Scientist: Which surface does this minibinder cover on its target, a GNAT family N-acetyltransferase from Bradyrhizobium?

The target sequence is MAARSREQEKPLTWFEARLAASDVFGAFMAEELVGVAGFHRQDGAKTEHKALLWGMYVRPNARKSGAARRLVDAVVVHATGQVEQLQLAVVSENAAAIRLYTAARFVEYGREVKALKHADRYYDEILMALFLNDSGQ

The starting binder is MKKASVKEALKIYIEALKDLGEKDEKLGKKLKGKKIEDISYKELFSILEEYIDINEELIFLYSQLRRFFER

Folding the sequences together gives this model.
């Protein structure tokens, strides 16, 4: 079930419902939206203590402005008090993003070897998490 | 910092594709005549899958979106 299974993928209504269950944060420079990041709480009864940071992107002309870090911080603030950990995946070759998440105190918990395959090339993904609310203290 | 709509996020992703299309003839032809507001998240994801090896930035964006849409 290789590439052809993608043509029988989820219907448009599935995409719309999943997007509606998510929160997206924006970074602005002088009222212009220059970056975004998403938050999505896991939807299973045994996994809802976790959330995904997804869709992180900042326009090239805003990348040295601190916008990426502000987006990560906004998602972290939103996640705090809602979930126990915030997770993400990042292509191992994306050194800038890995530095960003490490600076925001995310830690690697795994590596999905050959997570993506395209045109006979493979890409690993680093799995990172920020653990929230050890606050039983 | 404030919440953005899903539609506003889509605009940023499509603009990224259009910028990359200026540098690559195949992607540029694919995007020719398409308006930002006419491209859905489903179409965005399909375009990313087709053109993923043009540029590292496309693979990075695809990775960010596929975790949400495939899981």
């Amino acid at each position: 079930m290789a590439a052809r299974s993608r043509e029988q993928e989820k219907p448009l209504t599935w995409f719309e419902a999943r997007l509606a269950a998510s929160d997206v944060f924006g970074a602005f420079m002088a009222e212009e939206l220059v970056g975004v990041a998403g938050f999505h709480r896991q939807d299973g009864a045994k996994t809802e203590h976790k959330a995904l940071l997804w869709g992180m992107y900042v326009r090239p002309n805003a990348r040295k402005s601190g916008a990426a870090r502000r987006l990560v911080d906004a998602v972290v603030v939103h996640a705090t008090g809602q979930v126990e950990q915030l997770q993400l995946a990042v292509v191992s070759e994306n050194a800038a993003a890995i530095r960003l998440y490490t600076a925001a105190r995310f830690v690697e918990y795994g590596r999905e070897v050959k997570a993506l395959k395209h045109a006979d090339r493979y890409y690993d993904e680093i799995l990172m998490a920020l653990f929230l609310n050890d606050s039983g203290q | 910092m404030k919440k953005a709509s899903v539609k506003e996020a889509l605009k940023i992703y499509i603009e990224a594709l259009k910028d990359l299309g200026e540098k690559d003839e195949k992607l540029g032809k694919k995007l020719k005549g398409k308006k930002i507001e006419d491209i859905s998240y489903k179409e965005l994801f399909s375009i990313l899958e087709e053109y993923i090896d043009i540029n590292e930035e496309l693979i990075f964006l695809y990775s960010q979106l596929r975790r949400f849409f495939e899981r």

Colleague: It covers a broad patch of strands, with flanking helices and loops. The binder's opening residues run along the target's Asp23 to Phe28, its first helix lies over Val36 and Tyr57, and its fourth stretches from Val91 past Trp54 to Phe15. All structures and binding changes here are computed, not measured in the lab.

Scientist: Taking that design as the template, does the Y41F variant bind more tightly?

Colleague: Yes, it is predicted to, and it becomes the template. Either ring, in the binder's third helix, rests on the target's Leu19. Shedding a hydroxyl may suit that nonpolar neighbour.

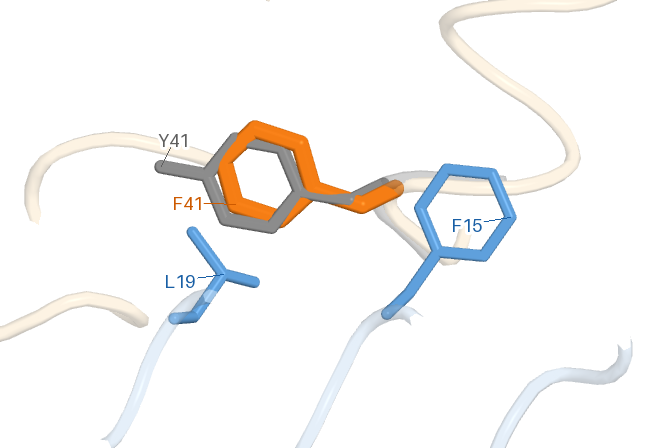
Y41F beside the target's Phe15 and Leu19, with the old side chain gray, the new one orange and target residues blue. Here and below, any dashes link polar atoms that lie close in one sampled model; the text counts only contacts that most of the models share.

Scientist: Does F41I outperform the template?

Colleague: No, it is predicted to underperform, so Phe41 stays. Isoleucine keeps the target's Leu19 and adds Phe15, but the binder's first helix loses contacts with the target's Leu33, Val36 and Tyr57. Perhaps a ring seats the binder better than a branched chain.

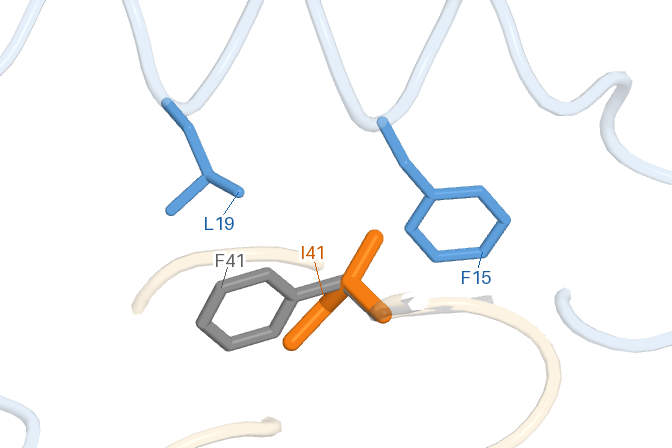
F41I with the target's Phe15 and Leu19.

Scientist: With I59L, is binding tightened or loosened?

Colleague: Tightened, by the look of the prediction, and Leu59 joins the template. Both isomers, in the fourth helix, lie against the target's Val91 and Tyr123, so the contacts don't explain the gain. Leucine's greater preference for helices might contribute.

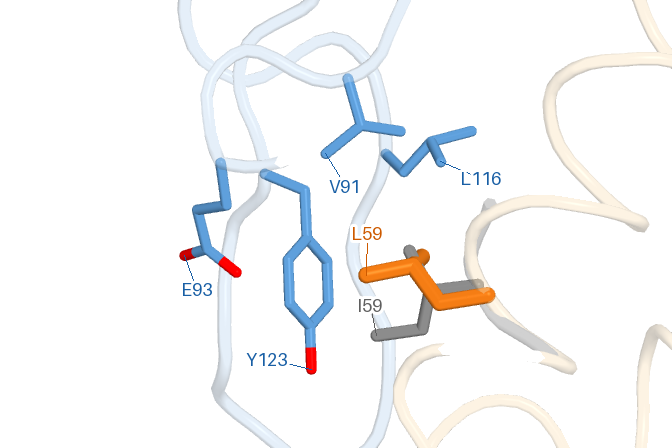
I59L with the target's Val91, Leu116 and Tyr123.

Scientist: Do K3L and E50Y together reduce the binder's hold?

Colleague: Yes, the modelled hold is reduced, and both are dropped. In the opening loop, leucine keeps the target's Phe25 but forfeits lysine's salt bridge to Asp23. Binder position 50 only grazes the target's His118 either way. The lost bridge is a plausible cause, though neither substitution is isolated.

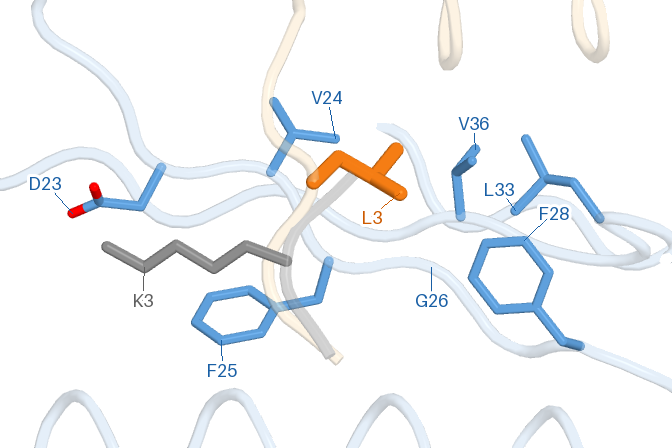
K3L with the target's Asp23 and Phe25.

Scientist: Does R67Y bind more tightly than the template?

Colleague: No, about as tightly in the prediction, so Arg67 stays. In the fourth helix, tyrosine gives up salt bridges to the target's Glu112 and Glu125, keeps Ala89 and adds Leu52. New packing may offset the lost charge pairing.

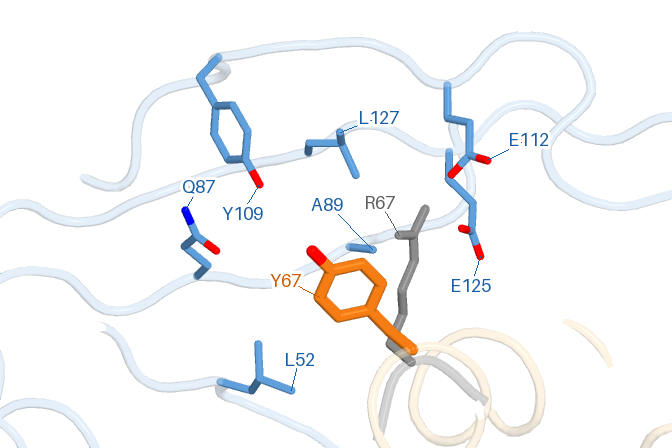
R67Y with the target's Leu52, Ala89, Glu112 and Glu125.

Scientist: Does F60D outperform the template?

Colleague: No, its computed binding is worse, and we keep Phe60. That fourth-helix ring covers the target's Val91, Glu93 and Asn94, whereas aspartate reaches only Asn94, with a hydrogen bond. That probably can't repay the lost packing, especially with a negative charge near Glu93.

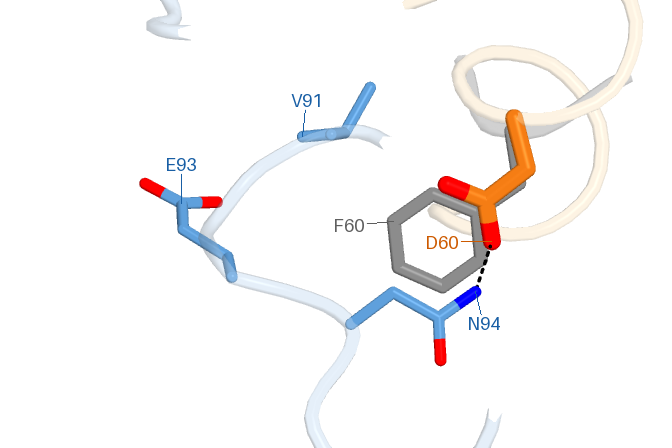
F60D with the target's Val91, Glu93 and Asn94.

Scientist: Does F68M tighten or loosen binding?

Colleague: Seemingly neither, in the model, so Phe68 remains. Near the binder's end, methionine retains the target's Arg18, His40 and Trp54 while letting go of Leu19 and Ser22. A flexible nonpolar chain apparently fills enough of the space.

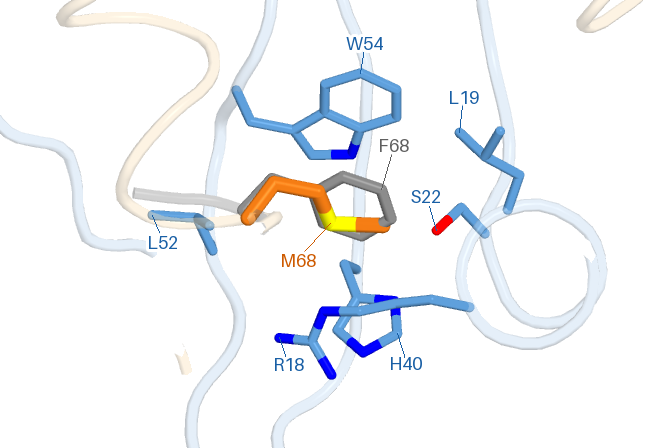
F68M with the target's Arg18, Leu19, Ser22, His40 and Trp54.

Scientist: Does E50R weaken the hold?

Colleague: No, the predicted hold is unaffected, and the template stands. Either side chain in this third-helix position only brushes the target's His118, which may be why reversing the charge matters little.

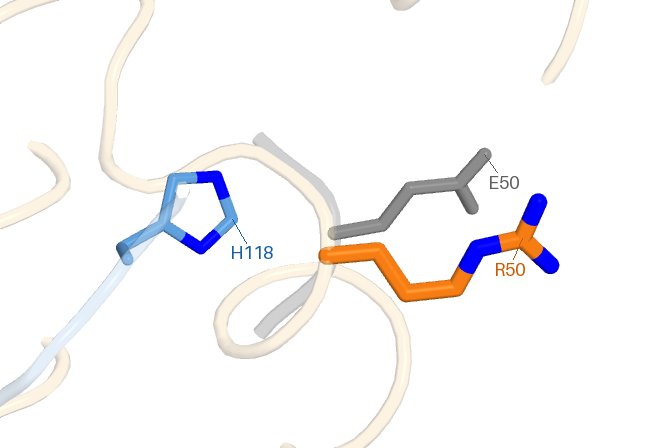
E50R near the target's His118.

Scientist: Is F68W a tighter binder than the template?

Colleague: No, it is expected to bind less tightly and is set aside. Tryptophan keeps phenylalanine's partners and hydrogen-bonds to the target's Ser22, but the binder's neighbouring Phe69 loses the target's Leu19. Since methionine is tolerated, the larger ring may be crowding the site.

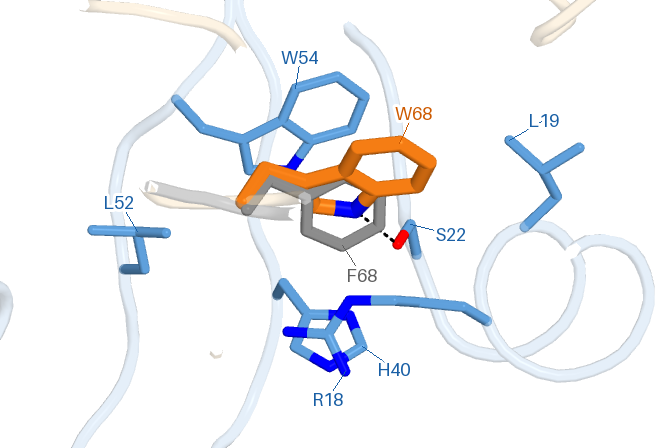
F68W with the target's Leu19, Ser22, His40 and Trp54.

Scientist: Does Q64E with F69Y outperform the template?

Colleague: No, the pair is predicted to underperform, and neither is kept. Both sit in the fourth helix. Glutamate loses glutamine's hydrogen bond to the backbone of the target's Ala89 and gains one to Tyr101. Tyrosine keeps the target's Phe15 but leaves Trp14 and Leu19. Removing a hydrogen-bond donor or adding a hydroxyl among nonpolar residues could each be costly.

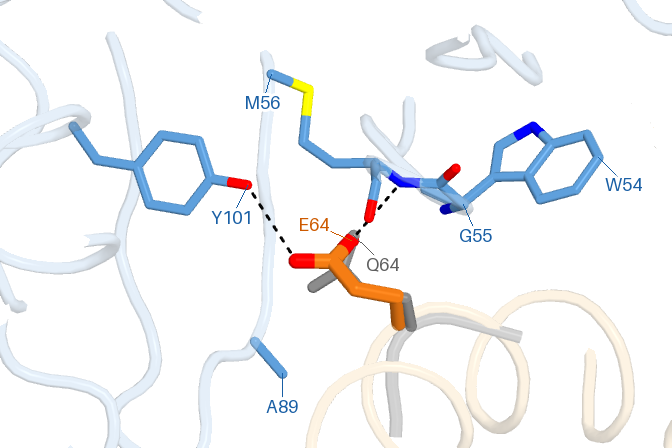
Q64E with the target's Gly55, Met56, Ala89 and Tyr101.

Scientist: With A9M, is binding tightened or loosened?

Colleague: Tightened, according to the prediction, and Met9 is carried forward. Alanine in the first helix touches only the target's Val36. Methionine also reaches Val24, Ala37, Trp54 and Gly55, probably filling a hydrophobic hollow that alanine leaves empty.

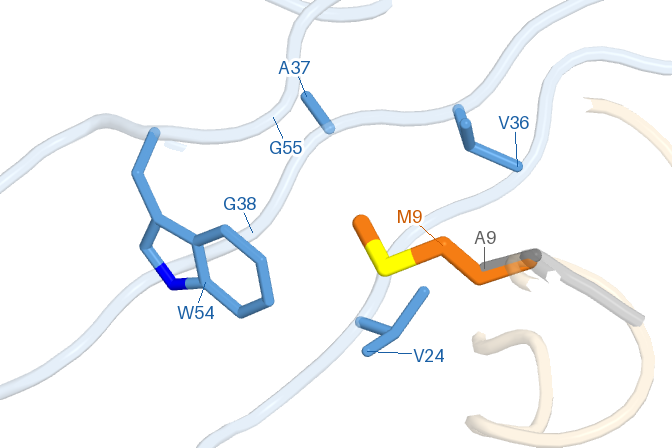
A9M with the target's Val24, Val36, Ala37, Trp54 and Gly55.

Scientist: Do A4I and I52M together reduce the hold?

Colleague: No, the modelled hold becomes firmer, and both enter the template. In the opening loop, Ile4 keeps alanine's backbone hydrogen bond to the target's Val24 and spreads onto Phe25, Gly26, Phe28 and Leu33. In the third helix, Met52 extends beyond the target's His118 to Leu116 and Tyr123. Both plausibly bury more nonpolar surface, but their shares can't be separated.

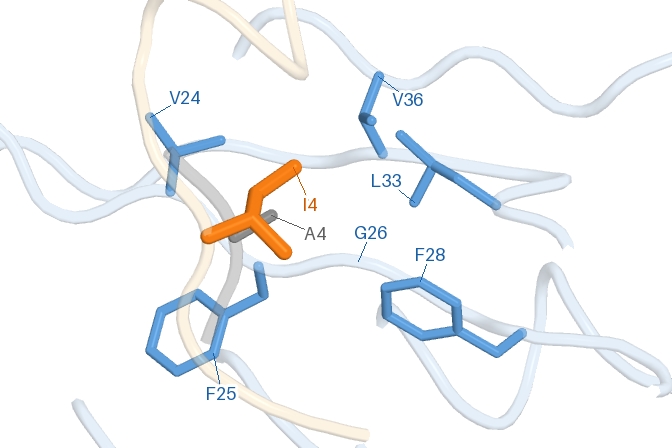
A4I with the target's Val24, Phe25, Phe28 and Leu33.

Scientist: Does K3R bind more tightly than this template?

Colleague: No, about as tightly in the model, so Lys3 stays. Arginine preserves the salt bridge to the target's Asp23 and the contact with Phe25, suggesting that either positive side chain serves.

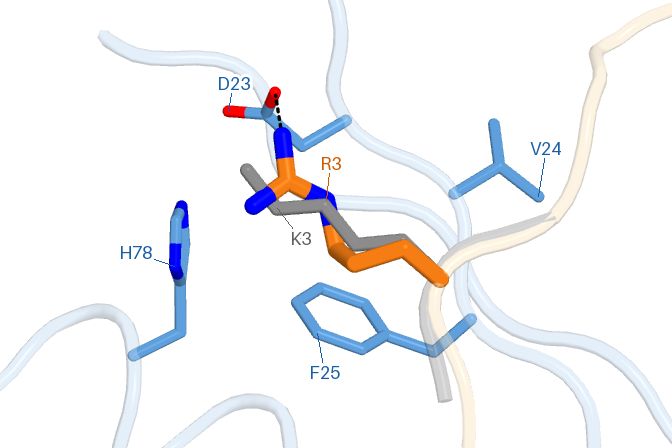
K3R with the target's Asp23 and Phe25.

Scientist: Does Y13M outperform the template?

Colleague: No, they are predicted to perform alike, and Tyr13 is retained. In the first helix, methionine still touches the target's Gly55 but loses the hydrogen bond to its backbone, along with Val36 and Tyr57. The contacts don't explain why that costs so little.

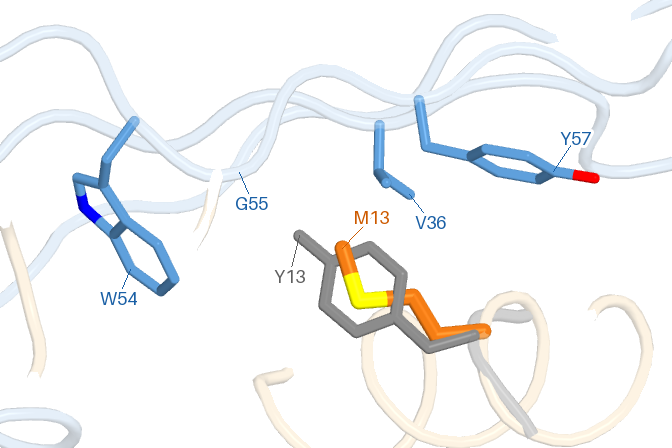
Y13M with the target's Val36, Gly55 and Tyr57.

Scientist: Do I12D and Y13R together tighten or loosen binding?

Colleague: They loosen it greatly in the prediction, and both are discarded. Aspartate forms a salt bridge with the target's Arg59 but loses isoleucine's contacts with Val34, Gly35 and Tyr57. Arginine keeps the bond to the target's Gly55 but leaves Val36 and Tyr57. Charges on this largely nonpolar patch are probably costly, though neither substitution is tested alone.

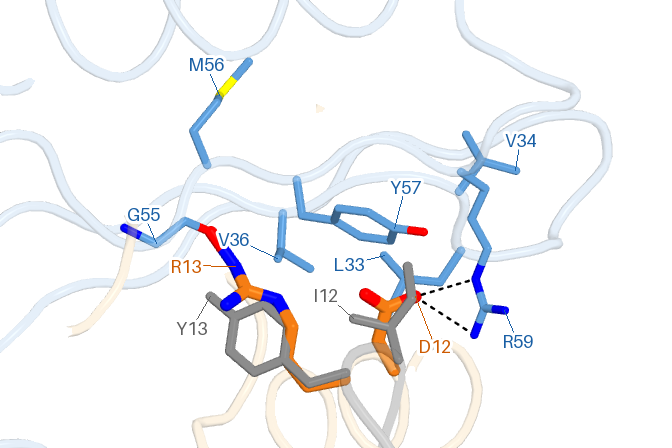
I12D and Y13R with the target's Val34, Val36, Gly55, Tyr57 and Arg59.

Scientist: Does D19E with F45Y weaken the hold?

Colleague: No, the computed hold is unaffected, so neither is adopted. In the first helix, glutamate reaches the target's Arg59 for a salt bridge, where aspartate has no lasting contact. In the third, either ring rests on the target's Phe15. The bridge may be too exposed to add much.

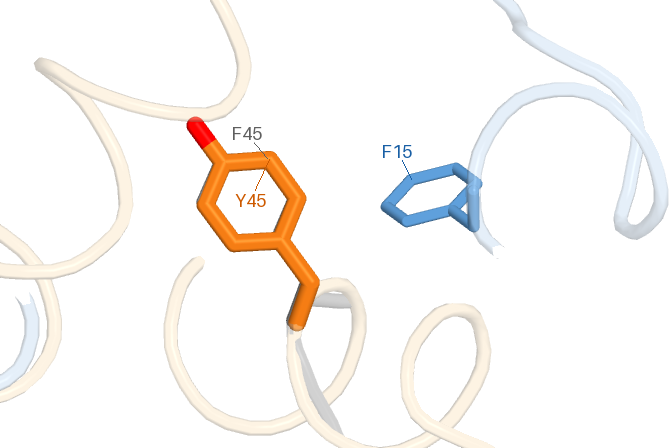
F45Y beside the target's Phe15.

Scientist: Does R71Q bind more tightly?

Colleague: No, predicted binding is about equal, and Arg71 stays. As arginine or glutamine, the binder's last residue hardly meets the target's Arg18, so it probably contributes little.

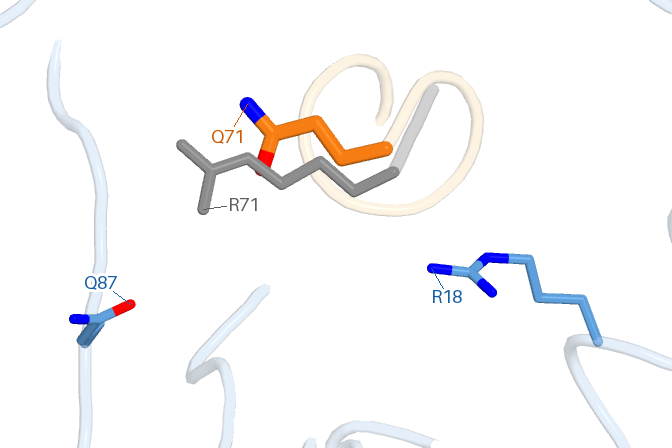
R71Q near the target's Arg18 and Gln87.

Scientist: Does E49K outperform the template?

Colleague: No, they perform alike in the model, and Glu49 remains. This third-helix position only skims the target's His118 with either charge, apparently too far out to matter.

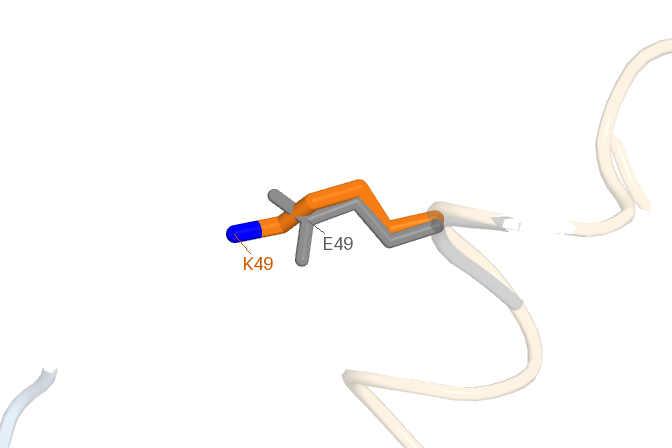
E49K, with no target residue close enough to be drawn.

Scientist: With F69L, is binding tightened or loosened?

Colleague: Seemingly neither, by the prediction, so Phe69 stays. Leucine keeps the target's Phe15 and loses Trp14 and Leu19. Tyrosine loses those too, so the setback with Q64E and F69Y more likely reflects the glutamate or the hydroxyl than those missing contacts.

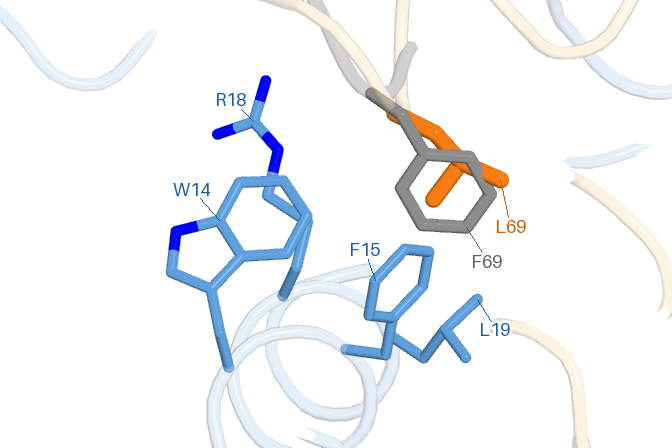
F69L with the target's Trp14, Phe15 and Leu19.

Scientist: Which design is best overall?

Colleague: The one carrying A4I, A9M, Y41F, I52M and I59L. It is predicted to bind far better than the start, with a confidently modelled interface.

Its sequence is MKKISVKEMLKIYIEALKDLGEKDEKLGKKLKGKKIEDISFKELFSILEEYMDINEELLFLYSQLRRFFER

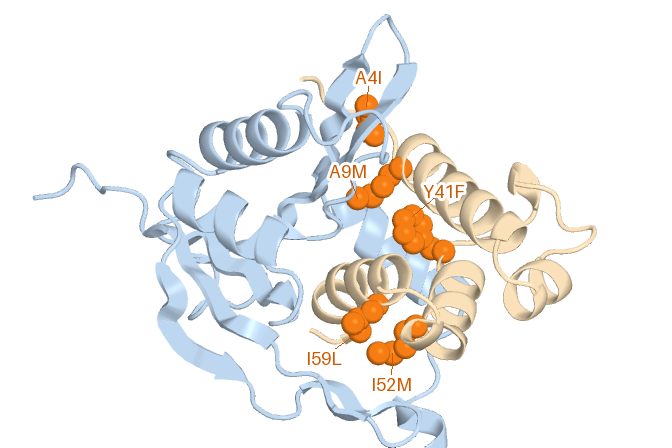
The final complex, with the target pale blue, the binder pale orange and side chains that differ from the start as orange spheres.

Scientist: So what does this target want from a binder?

Colleague: The predictions favor well-fitted nonpolar side chains. That means methionine at binder position 9, reaching the target's Val24 and Trp54, phenylalanine at 41 on Leu19, and leucine at 59 and phenylalanine at 60 around Val91. They also favor Ile4 and Met52, judged as a pair. Less certainly, they support keeping a positive charge at 3 for the target's Asp23, isoleucine at 12, and glutamine at 64 to bond with the target's backbone.

Binder positions 13, 68 and 69 accept some nonaromatic hydrophobic replacements, while charge reversals at 49 or 50 change little. The predictions argue against isoleucine at 41, aspartate at 60, tryptophan at 68 and, above all, charging 12 and 13 together. Here a new salt bridge or hydrogen bond seems a poor trade for snug nonpolar packing.